# Editing a minibinder against YjbR

The target is the YjbR protein from Actinomycetes.

Target sequence: MGGADAEAFQRMVMDLPEVEEREHANWVSLKVRGKGFCYLAQDGQEVLLKATREEQEALVAENPAAYEVAYTSGRFGWVKVRLAEVPVDELEELVVEAWRLSAPKRLAVAYLAGRG

Starting binder: GKIEEVYELFEKMSNEELKKLAEKLINPLSKRPGKIPREFIEGVKDIDSPMAIFSLLEDIVEDVEKYDPDTEEFYKIILEIIKELQ

Modelled complex:
């Protein structure tokens, strides 16, 4: 497996504050304060990520092997990501951004300051 | 609260039930002040990914919470539809 995988993804998510996981029959939901920001497919090969509309368009245009439009709603564009096609460092940036878009501002600011 | 109850029900529903729920919400949502375009919801039948259907339903709930002055009526409608599907 080139690129990322479900283990790497789960490690990234577990580093984020106040993430709640729920297993379903077909996916794992990942939420912060009740808002979903990522979903991991049961087979561990794909994730759904929250992004801005602009970032969704950019990702799909830049690397259509890795990224696909899932849908758009409001100011967000959700992206289906093929984990094996994405470098781990790039996936981490996308996961943190998805979380940041859903997390309360004070929580996001505190987390990002601590990384610095 | 009602939003957490609804999300817990979504998480227990089958992919087919979630798809039917989204389809059954088209007409009620058309009469409410939300900002999610109707054609997006009508397109749910063409979405093959269960994760995408669930994510769409969560976005619908968030849109209602933001723009609808009578969220209790909307949650009643959702809960009645879920009850019929089970």
């Amino acid at each position: 497996m080139g690129g990322a995988d479900a283990e790497a993804f789960q490690r990234m998510v577990m580093d984020l504050p106040e993430v709640e996981e729920r297993e379903h029959a077909n996916w794992v939901s990942l939420k912060v304060r009740g808002k979903g920001f990522c979903y991991l497919a049961q087979d561990g090969q794909e994730v759904l990520l929250k992004a801005t509309r602009e970032e969704q368009e950019a990702l799909v245009a830049e690397n259509p092997a890795a990224y696909e439009v899932a849908y758009t709603s409001g100011r967000f564009g959700w992206v289906k990501v093929r984990l094996a096609e994405v470098p781990v460092d790039e996936l981490e940036e996308l996961v943190v951004e998805a979380w940041r878009l859903s997390a309360p501002k004070r929580l996001a600011v505190a987390y990002l300051a601590g990384r610095g | 609260g009602k939003i957490e109850e609804v999300y817990e029900l979504f998480e227990k529903m089958s992919n087919e039930e979630l798809k039917k729920l989204a389809e059954k919400l088209i007409n009620p949502l058309s009469k409410r002040p939300g900002k999610i375009p109707r054609e997006f919801i009508e397109g749910v039948k063409d979405i093959d990914s269960p994760m995408a259907i669930f994510s769409l339903l969560e976005d619908i709930v968030e849109d209602v919470e933001k723009y609808d002055p009578d969220t209790e009526e909307f949650y009643k409608i959702i809960l009645e539809i879920i009850k019929e599907l089970q």

Every structure and outcome here is a computed prediction, and none is a laboratory measurement.

## Glu11→Asp + Phe54→Leu + Glu58→Ile + Glu62→Asp

Binder Glu11, in helix 1, forms a salt bridge with target Arg22 and rests against His24. In helix 4, Phe54 lies against target His24, Trp27 and Tyr39, Glu58 pairs with target Lys31 and hydrogen-bonds to Tyr39, and Glu62 grazes target Lys35.

The predicted consequence is weakened binding, with no reliable pose. Losing both an aromatic ring and the charge facing target Lys31 may be responsible. The starting design remains the current lead.

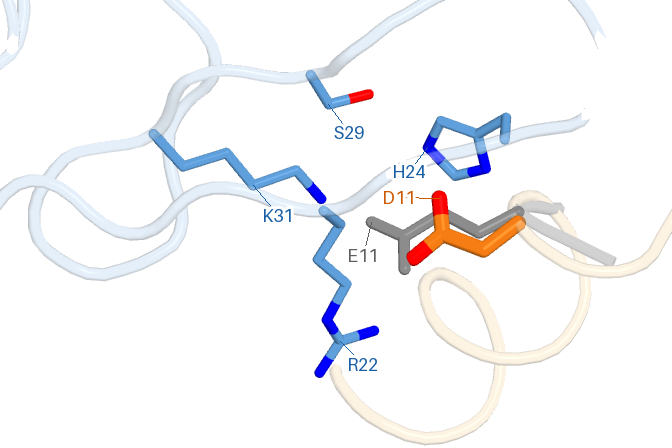
Glu11→Asp, overlaid on the earlier pose near target Arg22, His24 and Lys31, with the old side chain gray, the new one orange and target residues blue. Here and below, any dashes link polar atoms that lie close in one sampled model; the description keeps to bonds found in a majority of the models.

## Asn15→Asp + Lys66→Arg

Neither Asn15, in binder helix 2, nor Lys66, in helix 4, touches the target consistently.

In this variant, predicted recognition of the target is better. Asp15 hydrogen-bonds to target loop residue Asn26, while binder Phe40 loses contact with target Thr72. Arg66 sits near the like charge of target Lys35, so the new hydrogen bond seems the likelier benefit. Both edits enter the current lead.

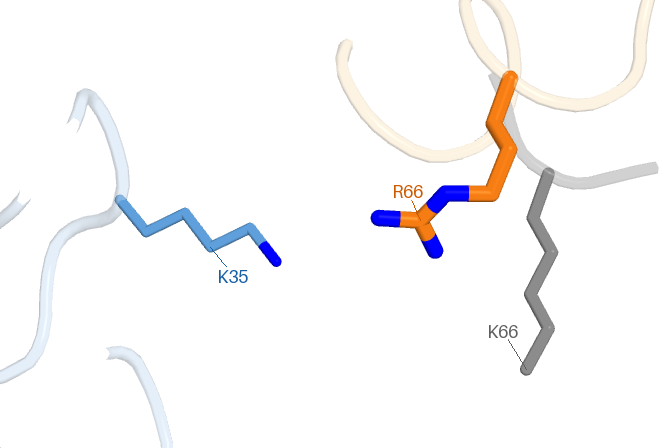
Lys66→Arg beside target Lys35.

## Glu11→Asp + Glu17→Gln + Gly43→Ser + Glu62→Tyr

Binder Glu11 contacts target Arg22 and His24, and Glu62 now packs and forms a salt bridge with target Lys35. Glu17 (helix 2) and Gly43 (helix 3) have no regular partners.

Binding-wise, the variant is predicted to be greatly improved. Asp11 keeps the Arg22 bridge, Ser43 hydrogen-bonds to the backbone of target Thr72, and Tyr62 covers target Gly34 and Lys35. Gln17 stays unengaged. Binder Asp59 and Asp63 now pair with Lys35, and Arg66 no longer crowds it. Better charge matching and added packing may both help. This becomes the current lead.

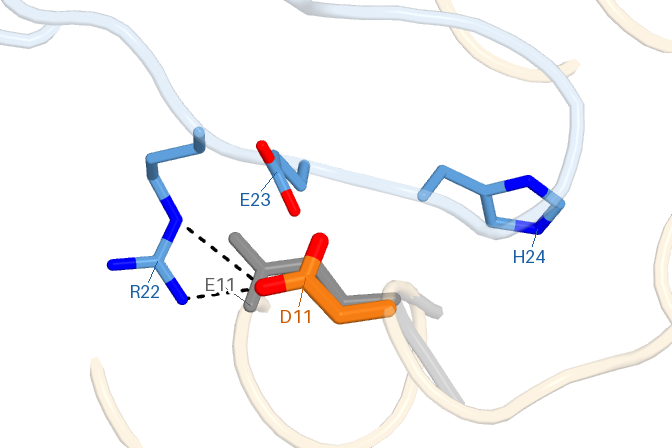
Glu11→Asp with target Arg22, Glu23 and His24.

## Glu39→Val + Ala52→Tyr + Ser55→Ala + Asp59→Glu

Glu39, in binder helix 3, brushes target Gly74. Along helix 4, Ala52 touches target Tyr71, Ser55 meets target Tyr39 and hydrogen-bonds to Tyr71, and Asp59 pairs with target Lys35.

The modelled consequence is strengthened binding. Tyr52 spreads across target Leu48, Ala70 and Tyr71 and hydrogen-bonds to Glu46. Ala55 stays against target Tyr39, while Val39 packs on target Ser73 and Glu59 hydrogen-bonds to it. The added surface plausibly outweighs the loss of the Lys35 bridges from binder positions 59 and 63. All these edits join the current lead.

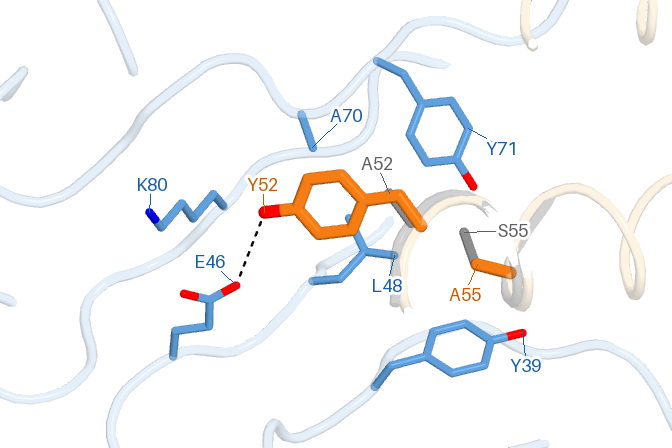
Ala52→Tyr + Ser55→Ala among target Tyr39, Glu46, Leu48, Ala70 and Tyr71.

## Met13→Tyr + Asp15→Met + Phe54→Leu + Ala55→Thr

Binder loop residue Met13 makes a backbone hydrogen bond to target His24, and Asp15 bonds to target Asn26. Phe54 sits among target His24, Trp27 and Tyr39, the last of which also meets binder Ala55.

Predicted recognition is far poorer, and no dependable pose emerges. Methionine cannot reproduce the aspartate's hydrogen bond, and leucine may fit the aromatic cluster less well than a flat ring. The current lead stands.

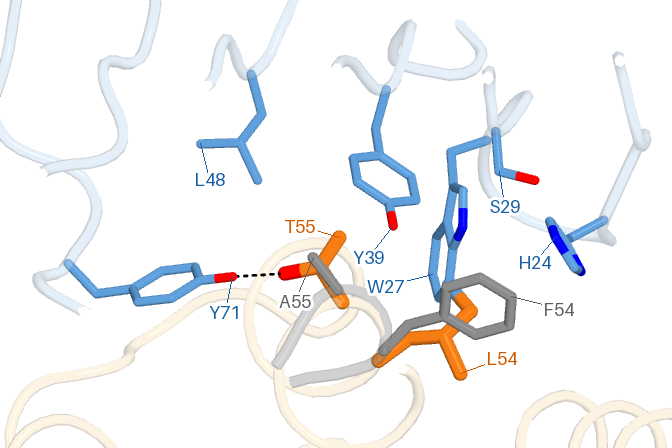
Ala55→Thr + Phe54→Leu near target His24, Trp27, Tyr39 and Tyr71.

## Met51→Gln + Phe54→Val

Met51, in binder helix 4, lies across target Trp27, Tyr39 and Ala41. Phe54 shares the first two and also touches His24.

Binding is predicted to be severely impaired. Gln51 holds only target Trp27, through packing and a backbone hydrogen bond, and Val54 reaches only His24. Binder Met13 loses its bond to His24, although Asp11 gains one and Ala55 meets target Tyr71. Both edited residues leave target Tyr39, suggesting that a polar side chain and a short one cover this patch poorly. Neither edit is kept.

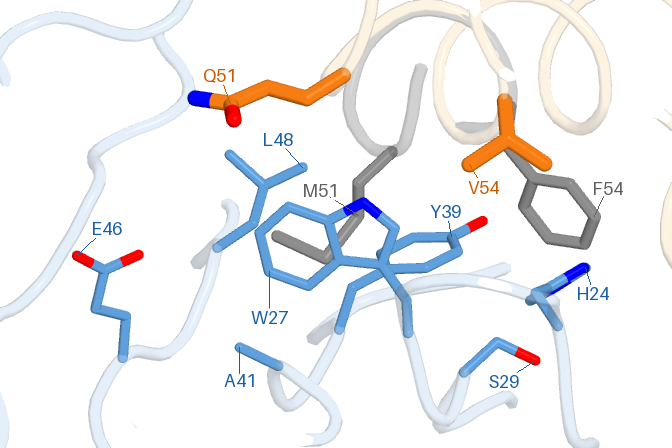
Met51→Gln + Phe54→Val facing target His24, Trp27, Tyr39 and Ala41.

## Tyr7→Thr + Asp15→Asn + Phe54→Val + Glu58→Met

Tyr7, in binder helix 1, leans on target Lys31 and hydrogen-bonds to the Gly34 backbone. Asp15 bonds to target Asn26, Phe54 fills the aromatic cluster, and Glu58 engages target Lys31 and Tyr39.

The expected consequence is much weaker binding, without a trustworthy pose. Both partners of target Lys31 change as Phe54 shrinks, so several supports probably fail together. The current lead is retained.

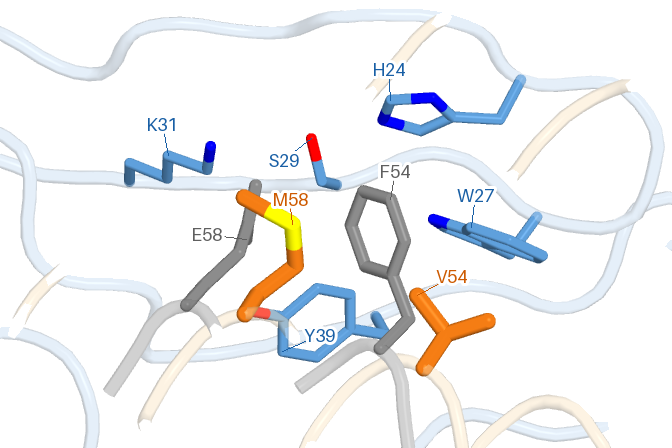
Phe54→Val + Glu58→Met with target His24, Trp27, Lys31 and Tyr39.

## Met51→Thr + Glu58→Phe

Binder Met51 and Glu58 both contact target Tyr39. Met51 also covers target Trp27 and Ala41, while Glu58 offsets the charge of target Lys31.

Modelled recognition is much poorer, with the binder's placement uncertain. Threonine is probably too short and polar to replace methionine, and phenylalanine offers neither a salt bridge nor a side-chain hydrogen bond. Both edits are dropped.

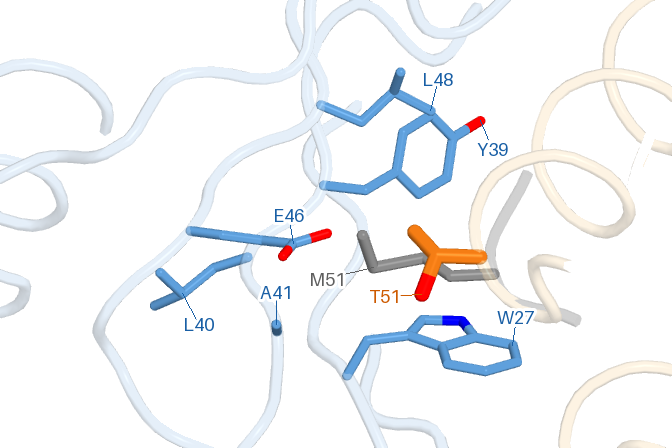
Met51→Thr, overlaid on the earlier pose, beside target Trp27, Tyr39 and Ala41.

## Tyr7→Ser + Asp15→Leu + Ser43→Leu + Tyr52→Phe

Each original binder side chain makes a hydrogen bond to the target: Tyr7 to the Gly34 backbone, Asp15 to Asn26, Ser43 to the Thr72 backbone and Tyr52 to Glu46. Both tyrosines also provide packing.

Binding-wise, the prediction is heavy impairment. Ser7 and Leu15 disengage, and Leu43 merely skims target Thr72. Phe52 keeps the ring's contacts and adds target Lys80, but lacks the hydroxyl for Glu46. Binder Met13, Leu18 and Val39 also lose their holds. Nonpolar bulk apparently cannot replace these polar links. The current lead stays.

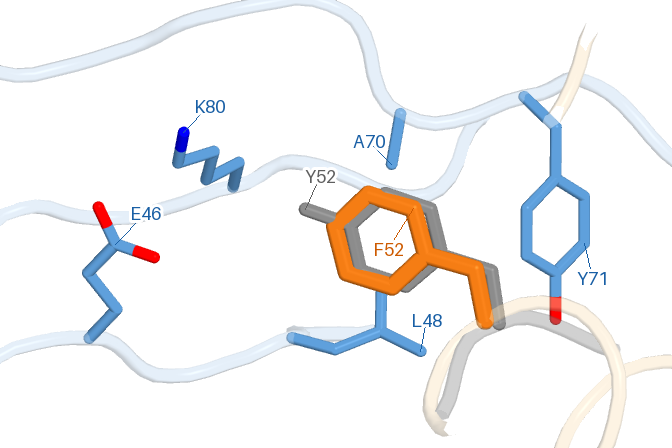
Tyr52→Phe among target Glu46, Leu48, Ala70, Tyr71 and Lys80.

## Met51→Val + Glu58→Trp

Binder Met51 spans target Trp27, Tyr39 and Ala41, and Glu58 links target Lys31 and Tyr39.

The predicted consequence is sharply weakened binding, with no convincing pose. Valine is nonpolar but lacks methionine's reach, and tryptophan puts a bulky neutral ring where a carboxylate fitted. Either could account for the result, and neither is carried forward.

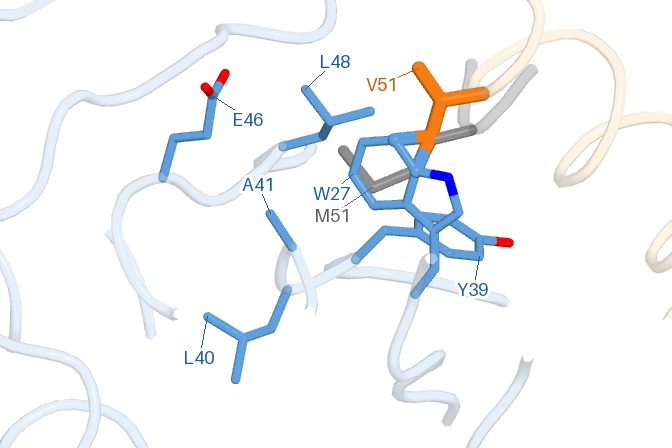
Met51→Val near target Trp27, Tyr39, Ala41 and Leu48.

## Phe10→Leu + Pro50→Thr + Ala55→Met + Glu59→Asn

Phe10, in binder helix 1, grazes target His24. In helix 4, Pro50 rests on target Trp27, Ala55 touches target Tyr39, and Glu59 bonds to target Ser73.

Recognition is computed to be far poorer. Leu10 disengages and Thr50 still meets Trp27. Met55 extends to target Leu48, Ala70, Tyr71 and Trp78, and Asn59 touches Tyr71 and bonds to Trp78. Binder Asp11 and Ile36 gain contacts, but Met13, Val39 and Ser43 lose theirs. The extra bulk at 55 may shift the binder, though the contacts give no clear explanation. The current lead is unchanged.

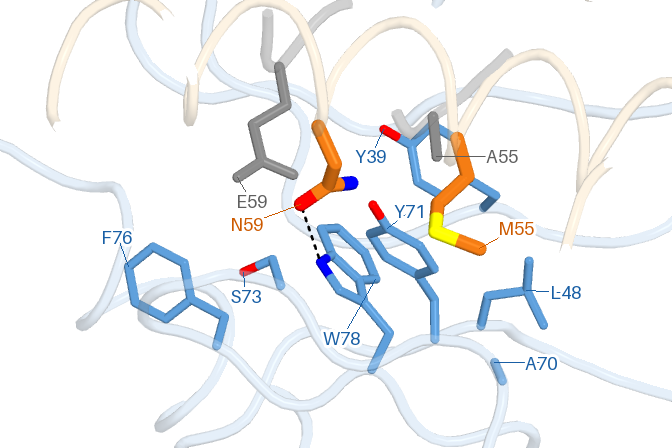
Ala55→Met + Glu59→Asn with target Tyr39, Tyr71, Ser73 and Trp78.

## Tyr7→Thr + Glu8→Asp + Phe10→Tyr + Glu58→Ile

Binder Tyr7 contacts target Lys31 and Gly34, and Glu58 contacts target Lys31 and Tyr39. In helix 1, Glu8 and Phe10 only brush target Arg22 and His24, respectively.

Predicted binding is badly impaired, and the pose is unresolved. Removing both the ring and the negative charge around target Lys31 seems a likelier cause than the conservative edits at 8 and 10. None is kept.

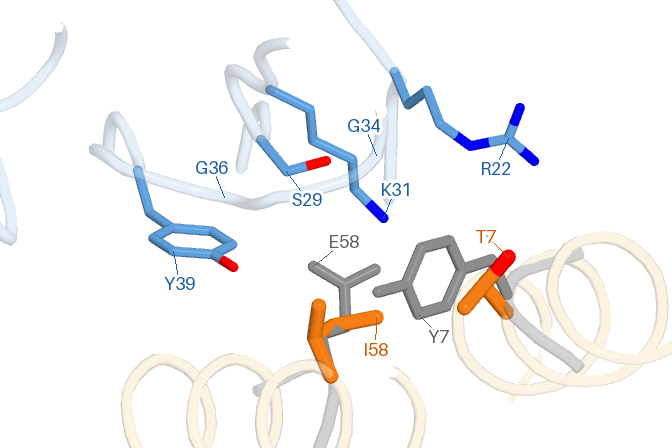
Glu58→Ile + Tyr7→Thr, overlaid on the earlier pose, near target Lys31, Gly34 and Tyr39.

## Pro50→Gly + Ala55→Ile

Binder Pro50 sits against target Trp27, and Ala55 against target Tyr39.

The computed consequence is a large loss of binding. Gly50 scarcely reaches Trp27, while Ile55 adds target Trp78. Binder Met51 trades target Ala41 for Leu48, and Glu59 gains a bond to Trp78, but Ser43 and Leu56 lose their bonds to target Thr72 and Tyr71. Glycine may loosen the helix, and isoleucine may nudge it out of position. The current lead holds.

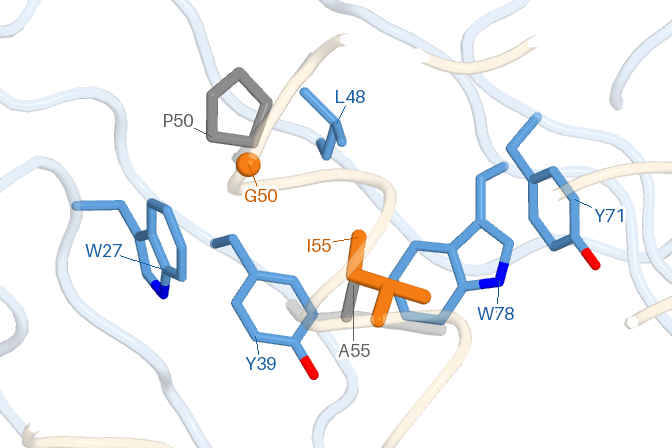
Ala55→Ile + Pro50→Gly beside target Trp27, Tyr39 and Trp78.

## Tyr7→Lys + Phe10→Leu + Leu56→Val + Tyr62→Asp

Binder Tyr7 and Tyr62 flank the target's Lys31, Gly34 and Lys35. Phe10 skims target His24, and Leu56, in helix 4, packs on target Tyr71 and makes a backbone hydrogen bond to it.

Predicted recognition is poorer. Lys7 keeps the Gly34 bond but leaves Lys31, Leu10 disengages, and Asp62 only grazes the target. Val56 retains packing alone. Target Tyr71 gains bonds from binder Ala55 and Glu59 but loses packing from Ile47 and Tyr52. Reduced aromatic coverage is a plausible cause. These edits are set aside.

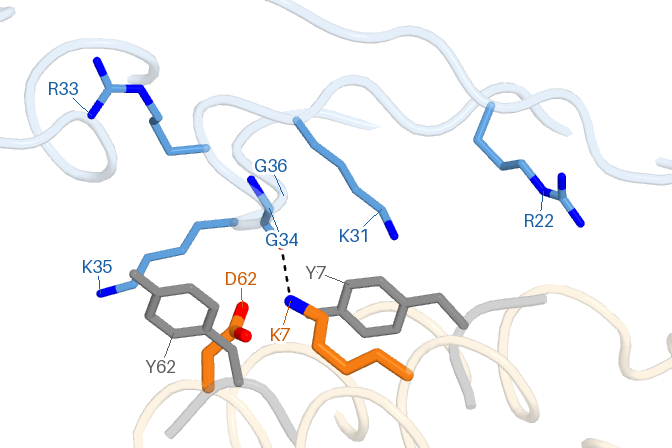
Tyr62→Asp + Tyr7→Lys around target Lys31, Gly34 and Lys35.

## Glu58→Asn + Tyr62→Gln

Binder Glu58 pairs with target Lys31 and bonds to Tyr39. A helical turn away, Tyr62 covers target Gly34 and Lys35.

Binding-wise, the variant is expected to be strongly impaired. Asn58 hardly reaches either partner, and Gln62 retains only Lys35. Binder Glu59 gains a bond to target Trp78, while Met13 loses its bond to target His24. Neutral amides seem to be poor substitutes for a charge and a ring here. The current lead remains.

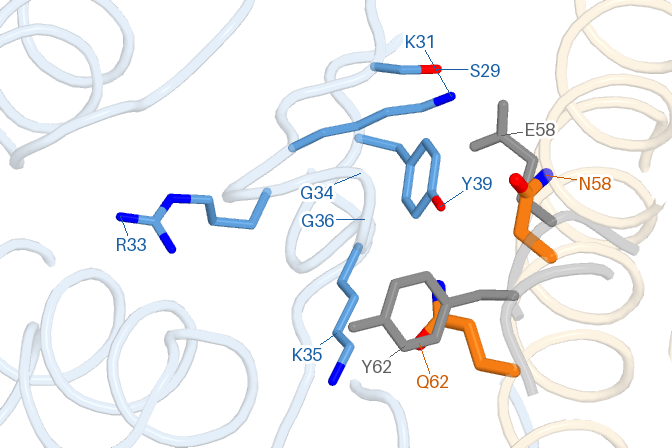
Glu58→Asn + Tyr62→Gln with target Lys31, Gly34, Lys35 and Tyr39.

## Met51→Leu + Glu58→Tyr

Binder Met51 packs across target Trp27, Tyr39 and Ala41, while Glu58 makes polar contacts with target Lys31 and Tyr39.

The modelled consequence is greatly weakened binding, with no settled pose. Leucine resembles methionine in size but is branched, and tyrosine can hydrogen-bond but lacks the charge. Shape, charge or both may matter. Neither edit is adopted.

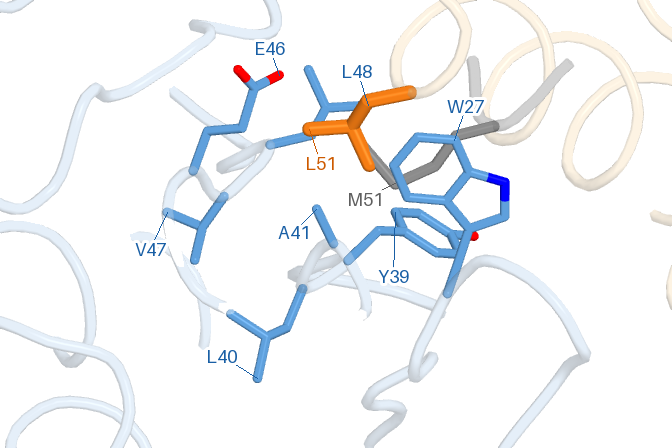
Met51→Leu facing target Trp27, Tyr39, Ala41 and Leu48.

## Met51→Phe + Tyr52→Met + Glu58→Asp + Tyr62→Trp

Along binder helix 4, Met51 covers the target's Trp27 patch, and Tyr52 bonds to target Glu46 while packing on Leu48, Ala70 and Tyr71. Glu58 holds target Lys31 and Tyr39, and Tyr62 meets target Gly34 and Lys35.

Predicted recognition is far poorer. Asp58 preserves both polar contacts, and Phe51 trades target Ala41 for Val47 and Leu48. Met52 loses Glu46 and Leu48, and Trp62 loses Lys35. Polar links from binder Asp11, Met13 and Ser43 also vanish, suggesting that the altered packing displaces the binder. The current lead is kept.

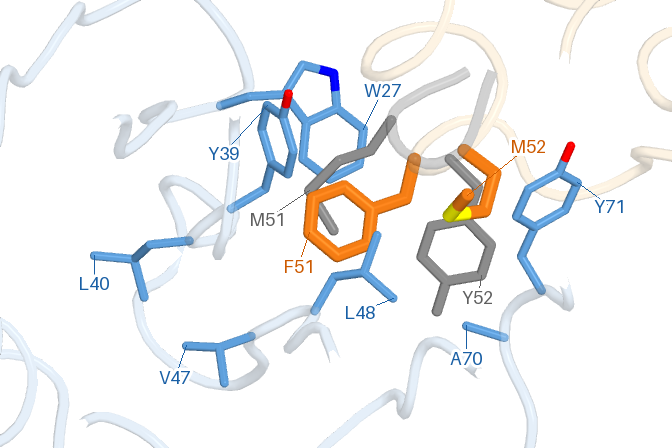
Met51→Phe + Tyr52→Met among target Trp27, Tyr39, Leu48 and Tyr71.

## The resulting design

The best design is the lead established by Glu39→Val + Ala52→Tyr + Ser55→Ala + Asp59→Glu. It also carries Glu11→Asp, Asn15→Asp, Glu17→Gln, Gly43→Ser, Glu62→Tyr and Lys66→Arg. Its interface is confidently modelled, and it is predicted to bind far better than the starting design.

Final sequence: GKIEEVYELFDKMSDEQLKKLAEKLINPLSKRPGKIPRVFIESVKDIDSPMYIFALLEEIVYDVERYDPDTEEFYKIILEIIKELQ

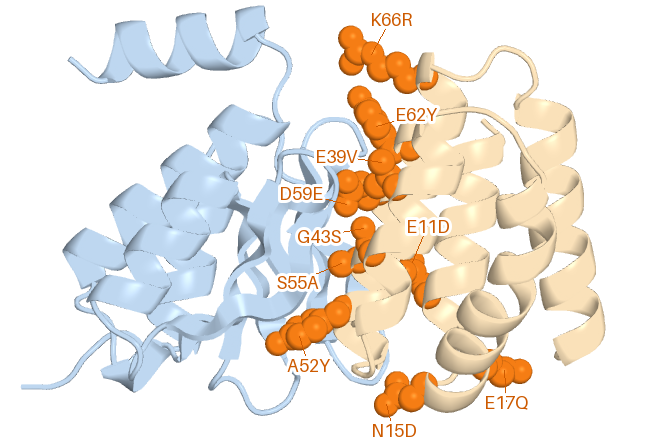
The whole final complex, with the target pale blue, the binder pale orange and side chains that differ from the start as orange spheres.

## What the target wants

Because edits always come in groups, these preferences are inferred. The predictions favor an interface centered on binder helix 4, with flexible, nonpolar Met51 and aromatic Phe54 against target Trp27 and Tyr39, and Pro50 beside Trp27. Position 55 does best small, and Tyr52 supplies both a ring for target Leu48, Ala70 and Tyr71 and a hydroxyl for Glu46. Binder Ile47 and Leu56 add nonpolar cover for Tyr71.

Around this core, the predictions favor Glu58 opposite target Lys31 and Tyr39, and tyrosines at binder positions 7 and 62 around target Gly34. The rim suits acidic or hydroxyl side chains: Asp11 for target Arg22, Asp15 for Asn26, Ser43 for the Thr72 backbone and Glu59 for Ser73.

They disfavor replacing Met51, shrinking Phe54, neutralizing Glu58, enlarging Ala55 or stripping away the rim's hydrogen bonds. Extra contacts at one position offer no predicted benefit in the variants where established contacts elsewhere fall away in bulk.